Designing a minibinder against an SRG1-like protein

Let's begin with a phenylalanine on one strand of our target, Protein SRG1-like isoform X1 from Mesangiospermae. Its backbone pairs with a strand of our 66-residue minibinder, while a binder loop and helix gather around it. Every structure and binding effect we discuss is computed rather than measured, and may be mistaken.

Here is the target: MAEKNKYGQEPGDVEGYGQAFVKSEEQKLDWADMLYMITQPEDLRKPHLFPKLPLPLRESLQEYSIELKSLALKILNLIAKALGMKHEEIEVLLEEGLQSMRLTYHPPCPQPELVTGLCHHSDPVSLTILLQINDVQCLQIKENEAWVPVLPLPNAFIVNVGDILEIITNGAYKSVEHRAIVNSQKERLSIATFTFPKLDGDLGPAPSLITPENPAKFSRVLMVDYLKSLYSRELDGKSYIDTMRI

And here is the starting binder: DDDDDLDIEFFSSSLFVVKLTKENKKILELYLNIVTSLAKASDDDEETSEELKKIIRIGKERLDKI

Co-folded model of the target and the binder:
């Protein structure tokens, strides 16, 4: 408690420690405690967040950040090559992206029925890489207009395709609409790592994927405008990516 | 060549898993170090600290099987 309060979320800022699903002060229970912060590039880290984390936590998170970047780049490289993107486009996809992390602790929810209709959404990123150790079923994805559970797999990362990757691949890989399932009996901790492309460019379908038979399915926007719009929105299904759909 | 070492299983075109192997198990080790640090920082919240220790135990058992 005391250590978590040092990293409290500032007004008008998305980074920091926050609490979600608080129903009553008498319970003093949170359905989730979360810490969200930019981890890469280093010069974008908020001085009061990542750099002030105590040792050894800061060092472990630093190394984890580096390993997850390497993993994300390997995955993106495989996807781009499988689609036949030009080498130059792949280099841009893998270049100097933003990385952020969300550490989430979910205590058991005593009233899981009160969280019905919780946010289902797609991730507005390139990839989300999620690691969770305990075998709590906590994730559903939307397939063919039906919610399908993702059964916990031991020793595996869950990789969600994000909206940015759907746009860049011209819909060849579709972002996954997903939702969290609360558990009344078991807690969970997860680390989600979000990967974004470079901030000083534009976002749109890779030109080498556009043909007369497969025309562009998304409009192009500046990445800075994409992120500005994102941070002013609530996540609601795939509504944000749909605004860019042609 | 390192790209060929990933053990990927697809649930769909939108979601897949990358399995931990001997070559990437360091990531689980780092994850467990993070959870250990969070458990220590939660010493004044005994319930949270104990639940995090359960997660550490499970993770160490899984790491040993890799």
């Amino acid at each position: 408690m005391a250590e978590k309060n040092k990293y409290g979320q500032e007004p008008g800022d998305v980074e920091g420690y926050g609490q979600a699903f608080v129903k009553s002060e008498e319970q003093k229970l949170d359905w989730a405690d979360m810490l969200y912060m930019i981890t890469q590039p280093e010069d974008l880290r908020k001085p009061h967040l990542f750099p002030k984390l105590p040792l050894p936590l800061r060092e472990s998170l630093q190394e984890y950040s580096i390993e997850l970047k390497s993993l994300a780049l390997k995955i993106l490289n495989l996807i781009a090559k499988a689609l036949g993107m030009k080498h130059e486009e792949i280099e841009v996809l893998l270049e100097e992206g933003l990385q952020s992390m969300r550490l989430t602790y979910h205590p058991p929810c005593p009233q899981p029925e009160l969280v019905t209709g919780l946010c289902h959404h797609s991730d507005p990123v390139s990839l989300t890489i999620l690691l969770q150790i305990n075998d709590v079923q906590c994730l559903q994805i939307k397939e063919n207009e039906a919610w399908v559970p993702v059964l916990p797999l031991p020793n595996a990362f869950i990789v969600n395709v994000g909206d940015i990757l759907e746009i860049i691949t011209n819909g060849a890989y579709k972002s996954v609409e997903h939702r969290a399932i609360v558990n009344s009996q078991k807690e969970r901790l997860s680390i989600a790592t979000f990967t974004f492309p470079k901030l000083d460019g534009d976002l749109g379908p890779a030109p080498s994927l556009i043909t007369p038979e497969n025309p562009a399915k998304f409009s192009r926007v500046l990445m800075v405008d994409y992120l500005k719009s994102l941070y002013s929105r609530e996540l609601d299904g795939k509504s944000y990516i749909d605004t860019m759909r042609i | 060549d390192d790209d060929d070492d990933l053990d990927i299983e697809f649930f769909s075109s939108s979601l897949f898993v990358v399995k931990l192997t001997k070559e990437n198990k360091k990531i689980l080790e780092l994850y467990l170090n993070i959870v250990t640090s969070l458990a220590k920082a939660s010493d004044d919240d005994e319930e949270t600290s104990e639940e995090l220790k359960k997660i550490i135990r499970i993770g160490k058992e899984r790491l040993d099987k890799i």

That phenylalanine is the target's Phe157. The binder's second strand runs alongside it, the first helix covers a largely hydrophobic surface including target Leu57, Tyr64 and Ile191, and the second helix reaches target Tyr105 and Ile133. Each round makes replacements in the running best, initially this starting binder.

Round 1. We begin with D44E, in a binder loop, and predicted binding is essentially unchanged. Aspartate hydrogen-bonds to the backbone of target Met1, whereas the longer glutamate finds no lasting partner, so that bond seems dispensable. We keep the starting design.

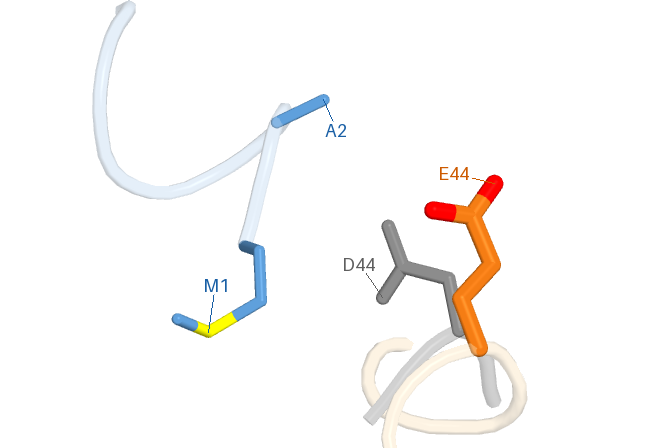
D44E near target Met1 and Ala2, with the old side chain gray, the new one orange and target residues blue. In every panel, a dashed line is a polar contact in that particular model; the description keeps to bonds found in a majority of the models.

Round 2. I27Y+I34W, in the first helix, comes out far behind in the prediction. Position 27 loses target Tyr64, while position 34 keeps its neighbors and adds target Leu103. The aromatic rings may be too bulky for these sites, though we cannot separate their effects. Both are dropped.

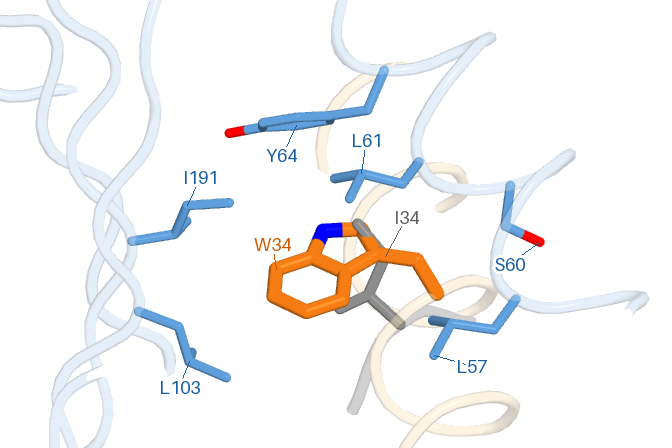
I34W among target Leu57, Tyr64, Leu103 and Ile191.

Round 3. L15I, in the second strand, performs about equally in silico. Either isomer rests against target Ile141, Val150 and Ile158, suggesting that this hydrophobic patch tolerates different branching. Leucine stays.

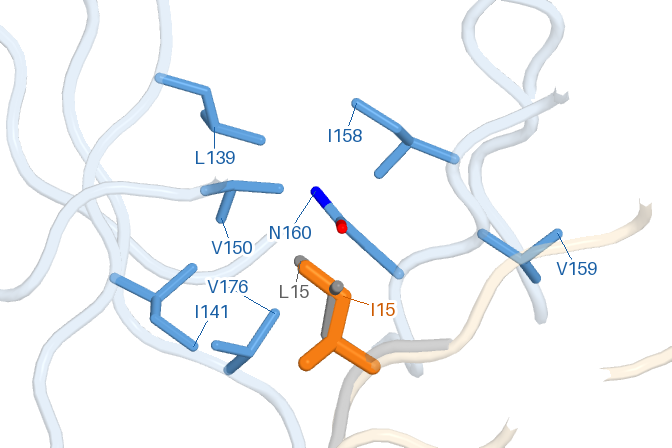
L15I beside target Ile141, Val150 and Ile158.

Round 4. With K19R, on the same strand, the modelled interface holds steady. Lysine only grazes target Asn155 and Ala156, and arginine merely adds a brush with Leu153. Exchanging positive side chains at this fringe appears to matter little, and we keep lysine.

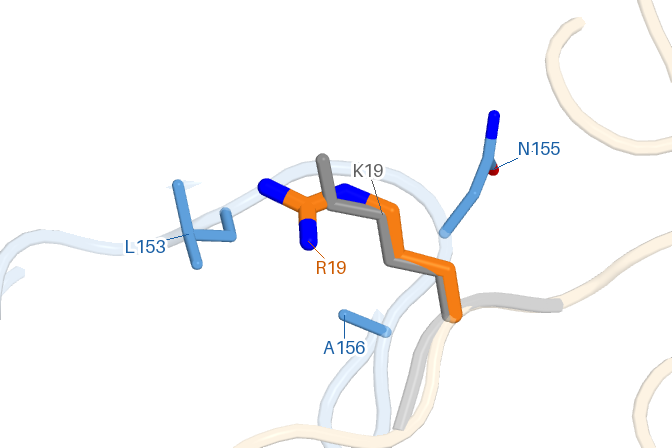
K19R near target Leu153, Asn155 and Ala156.

Round 5. L20F, in the loop after that strand, is predicted to strengthen binding. Leucine contacts target Asn155 and Phe157; phenylalanine keeps both, preserves the backbone hydrogen bond to Asn155, and also reaches Leu131 and Ala156. The ring plausibly fills this hydrophobic corner more completely, although binder Val35 loses touch with target Leu189. This becomes the running best.

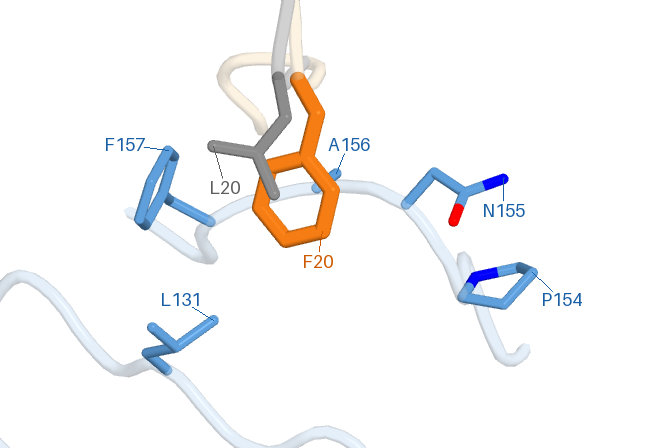
L20F among target Leu131, Asn155, Ala156 and Phe157.

Round 6. The loop replacement N24W is expected to give a much weaker binder. Asparagine skims target Phe157, while tryptophan settles against Leu71. Elsewhere, binder Val17 loses target Ala156 and Ile158, so accommodating the large ring may disturb the strand's packing. We discard it.

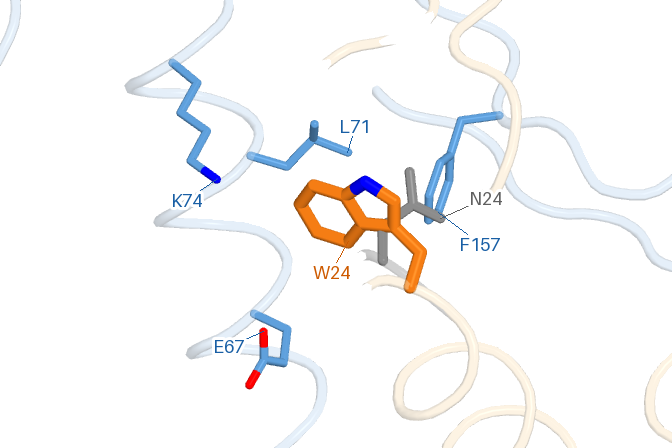
N24W near target Leu71 and Phe157.

Round 7. S13P+G59T outperforms the running best in silico. Before and after, loop position 13 only brushes the target near Tyr173, as does second-helix position 59 at Ile133. Binder Val35 and Leu38 gain packing against target Leu189. Proline and threonine could both restrict backbone freedom, but their own contacts don't explain the gain. We carry both forward.

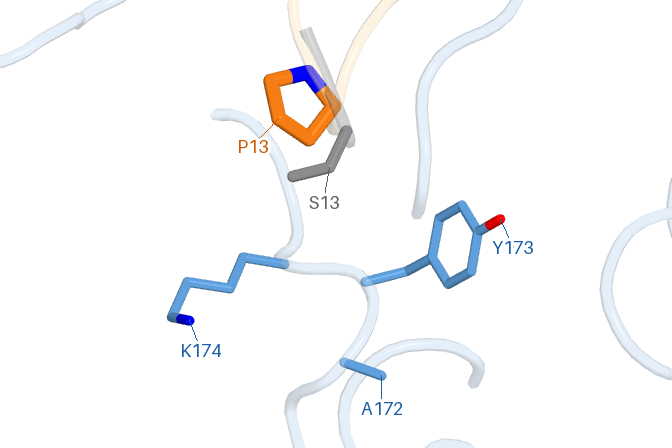
S13P beside target Ala172, Tyr173 and Lys174.

Round 8. With L6N+Y31F, the modelled interface deteriorates. In the opening loop, leucine lies against target Leu71, Lys74 and Leu78, and polar asparagine gives up that patch. In the first helix, phenylalanine preserves tyrosine's packing but lacks the hydroxyl that bonds to the backbone of target Leu189. Either loss could matter, and neither replacement is kept.

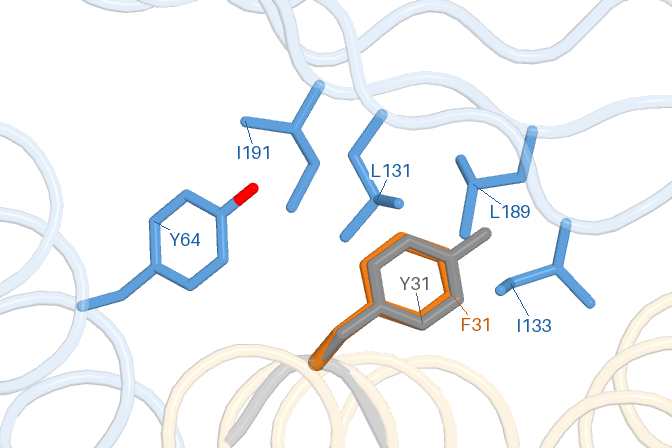
Y31F among target Leu131, Ile133, Leu189 and Ile191.

Round 9. S14G+E51G comes out ahead in the prediction. Loop position 14 keeps its backbone hydrogen bond with target Val161 while giving up Lys174 and Val176. In the second helix, removing glutamate sacrifices a hydrogen bond to target Tyr105 but takes a negative charge away from target Glu187. Less repulsion could explain the gain, as could an easier turn through glycine at 14. Both join the running best.

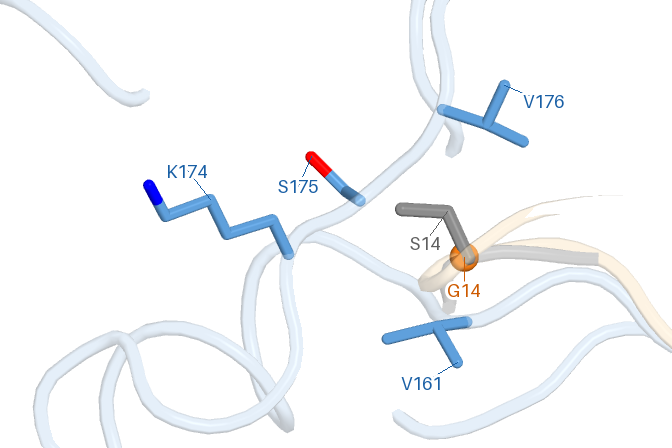
S14G near target Val161, Lys174 and Val176.

Round 10. F16I, in the second strand, leaves predicted binding about where it was. Isoleucine no longer reaches target Ile75 but retains the packing and backbone pairing with Val159, which may be what matters here. Phenylalanine stays.

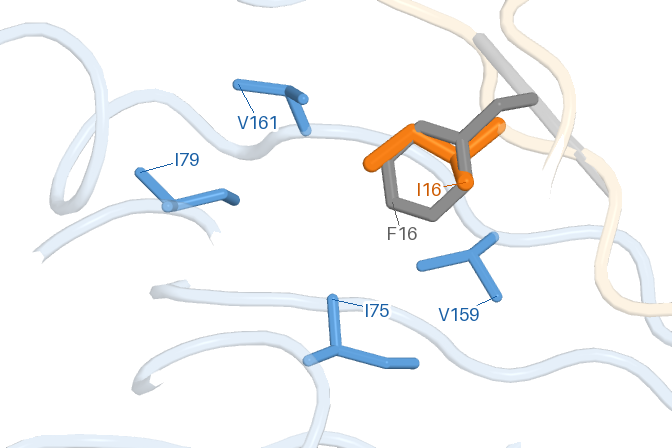
F16I beside target Ile75 and Val159.

Round 11. V17F+T48I comes out roughly level in the prediction. On the strand, phenylalanine adds target Val150 to valine's partners, Leu153, Ala156 and Ile158. In the second helix, isoleucine meets target Tyr105 just as threonine does. The extra hydrophobic surface brings no evident benefit, and we keep neither.

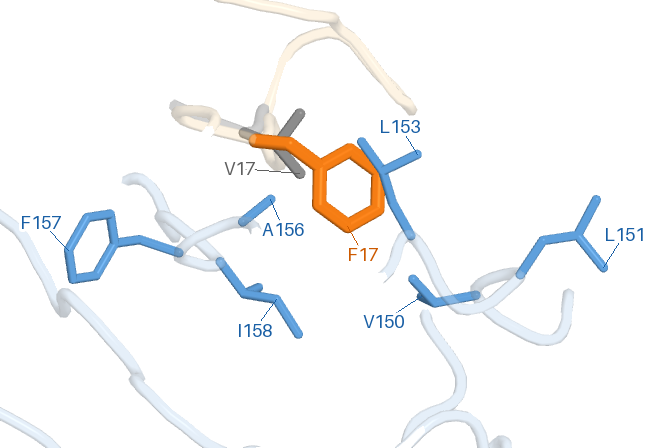
V17F among target Val150, Leu153, Ala156 and Ile158.

Round 12. Y31F+T48I roughly matches the running best in silico. Both positions retain their packing partners, and position 31 again loses its hydrogen bond to target Leu189. That bond therefore looks dispensable, which points toward L6N as the problem in round 8, although the backgrounds differ. Neither replacement is adopted.

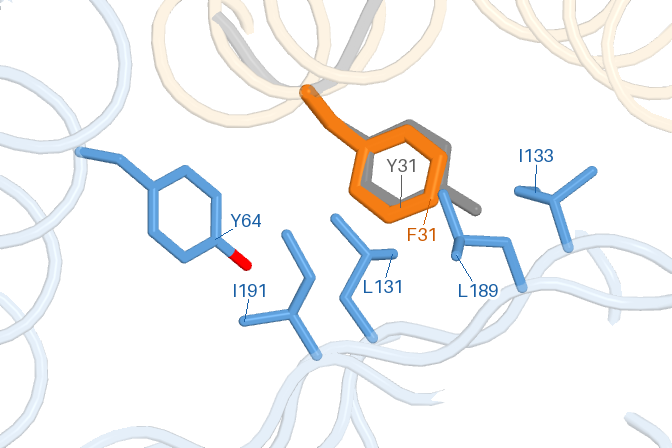
Y31F with target Tyr64, Leu131, Ile133 and Leu189.

Round 13. I27Y, now alone, is predicted to weaken binding. Isoleucine nestles among target Tyr64, Glu67, Leu68 and Phe157, whereas tyrosine holds only Glu67 and Phe157. A compact, branched side chain apparently fits better, so isoleucine stays. The larger setback in round 2 hints that I34W carries its own cost.

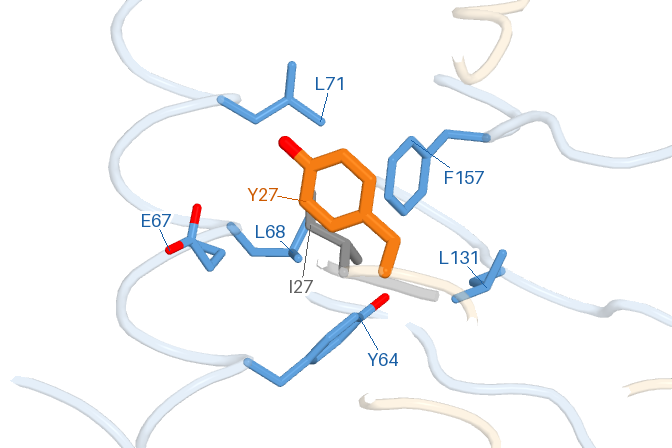
I27Y among target Tyr64, Glu67, Leu68 and Phe157.

Round 14. N24Y+R62G underperforms in silico. Tyrosine keeps asparagine's contact with target Phe157 and adds Leu71. In the second helix, glycine gives up arginine's packing against target Ile133 and its hydrogen bonds to the backbones of Ile133 and Pro154. Losing that anchor is a plausible cause, but so is another large ring at 24. Both are set aside.

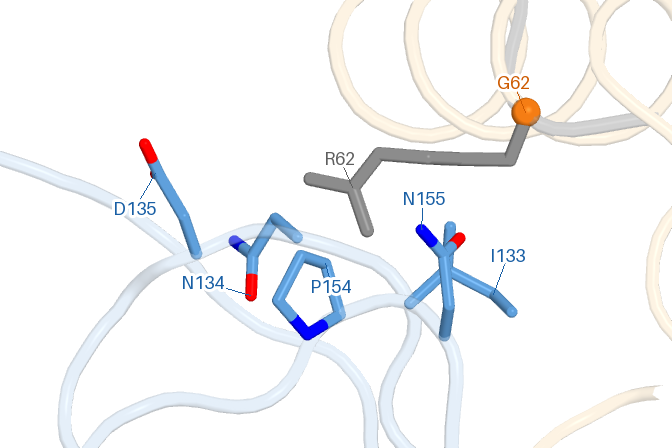
R62G near target Ile133, Asp135 and Pro154.

Round 15. F11R+V18I is expected to bind about as well as the running best. On the first strand, arginine keeps target Leu153 but loses Val150. On the second, isoleucine stays paired with target Phe157 and adds Leu71, Ile75 and Val159. The effects may cancel, or both may be small. We retain neither.

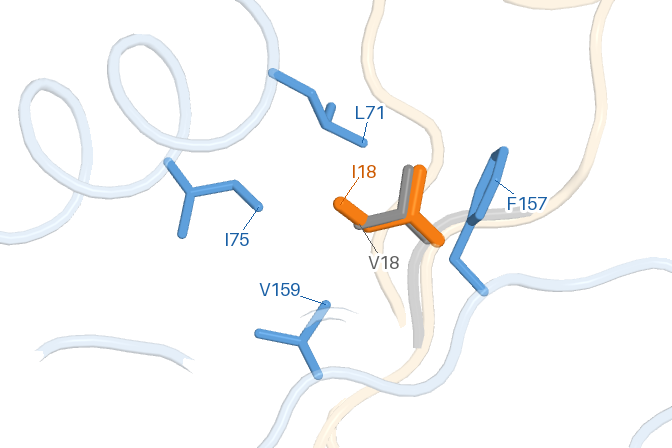
V18I among target Leu71, Ile75, Phe157 and Val159.

Round 16. F11L+L38M makes no appreciable difference to predicted binding. Position 11 again loses target Val150, and methionine in the first helix keeps target Leu189 but lets go of Leu57. These positions seem to allow some latitude, and the running best stands.

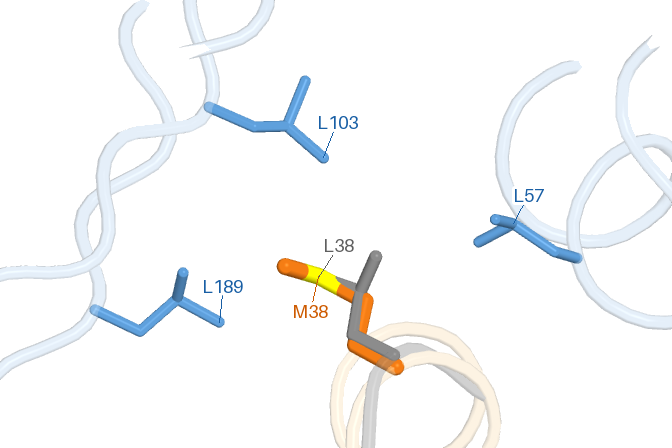
L38M near target Leu57, Leu103 and Leu189.

Round 17. With S12T+E46K, the modelled interface fares about the same. Serine and threonine on the first strand both only graze target Ile141 and Glu143. Position 46, in the second helix, has no stable partner with either charge, which probably explains its indifference. Neither is carried forward.

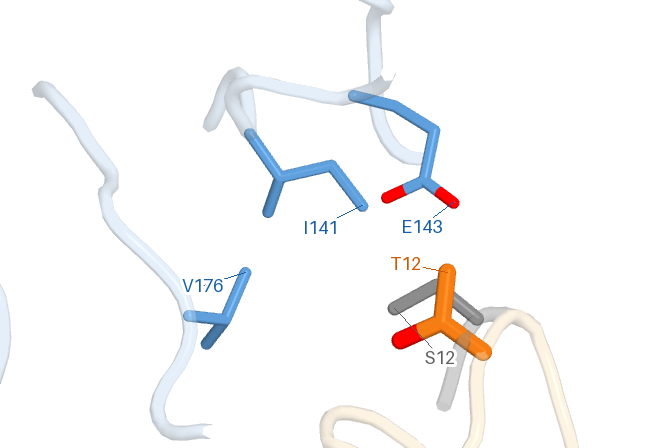
S12T beside target Ile141 and Glu143.

Round 18. L30Q, in the first helix, is about even in silico. Glutamine lies against target Glu63 and Tyr64 as leucine does, suggesting that this partly polar surface accepts either. Leucine stays.

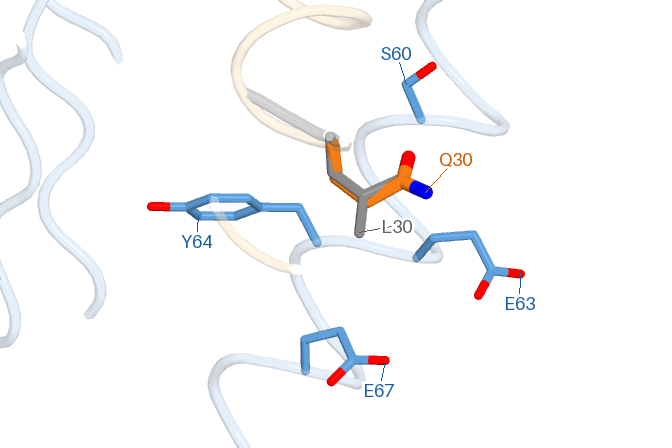
L30Q beside target Glu63 and Tyr64.

The overall best is therefore the design from round 9, carrying S13P+S14G+L20F+E51G+G59T. It comes out far ahead of the start in the prediction, and its interface is modelled with confidence.

Here is its sequence: DDDDDLDIEFFSPGLFVVKFTKENKKILELYLNIVTSLAKASDDDEETSEGLKKIIRITKERLDKI

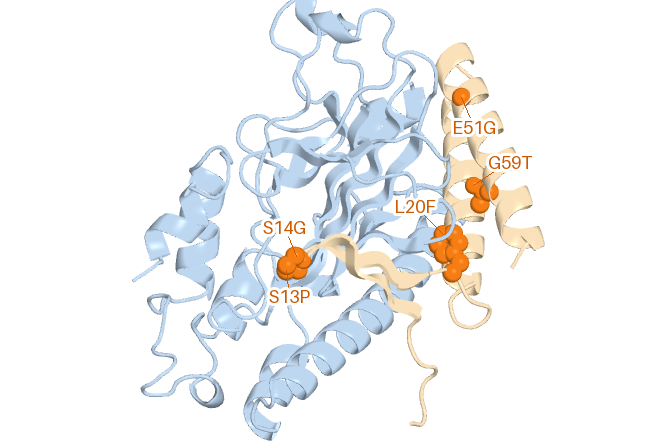
The final complex, with the target pale blue, the binder pale orange and side chains that differ from the start as orange spheres.

So what does this target want? The predictions favor a binder whose backbone at positions 14, 16, 18 and 20 pairs with target Val161, Val159, Phe157 and Asn155, supported by hydrophobic side chains from 15 to 18. They favor phenylalanine at binder position 20, the only gain traced to a single replacement. Along the first helix, they favor compact hydrophobic residues at 27 and probably 34, and accept either tyrosine or phenylalanine at 31.

With less certainty, because the evidence comes from pairs, they favor leucine at binder position 6, proline and glycine at 13 and 14, glycine at 51, threonine at 59 and arginine at 62. They suggest avoiding large rings at 24, 27 and probably 34, and perhaps a negative charge facing target Glu187. Added bulk is predicted to help beside target Leu131 and Phe157, but elsewhere, reaching more of the target is no guarantee of a better design.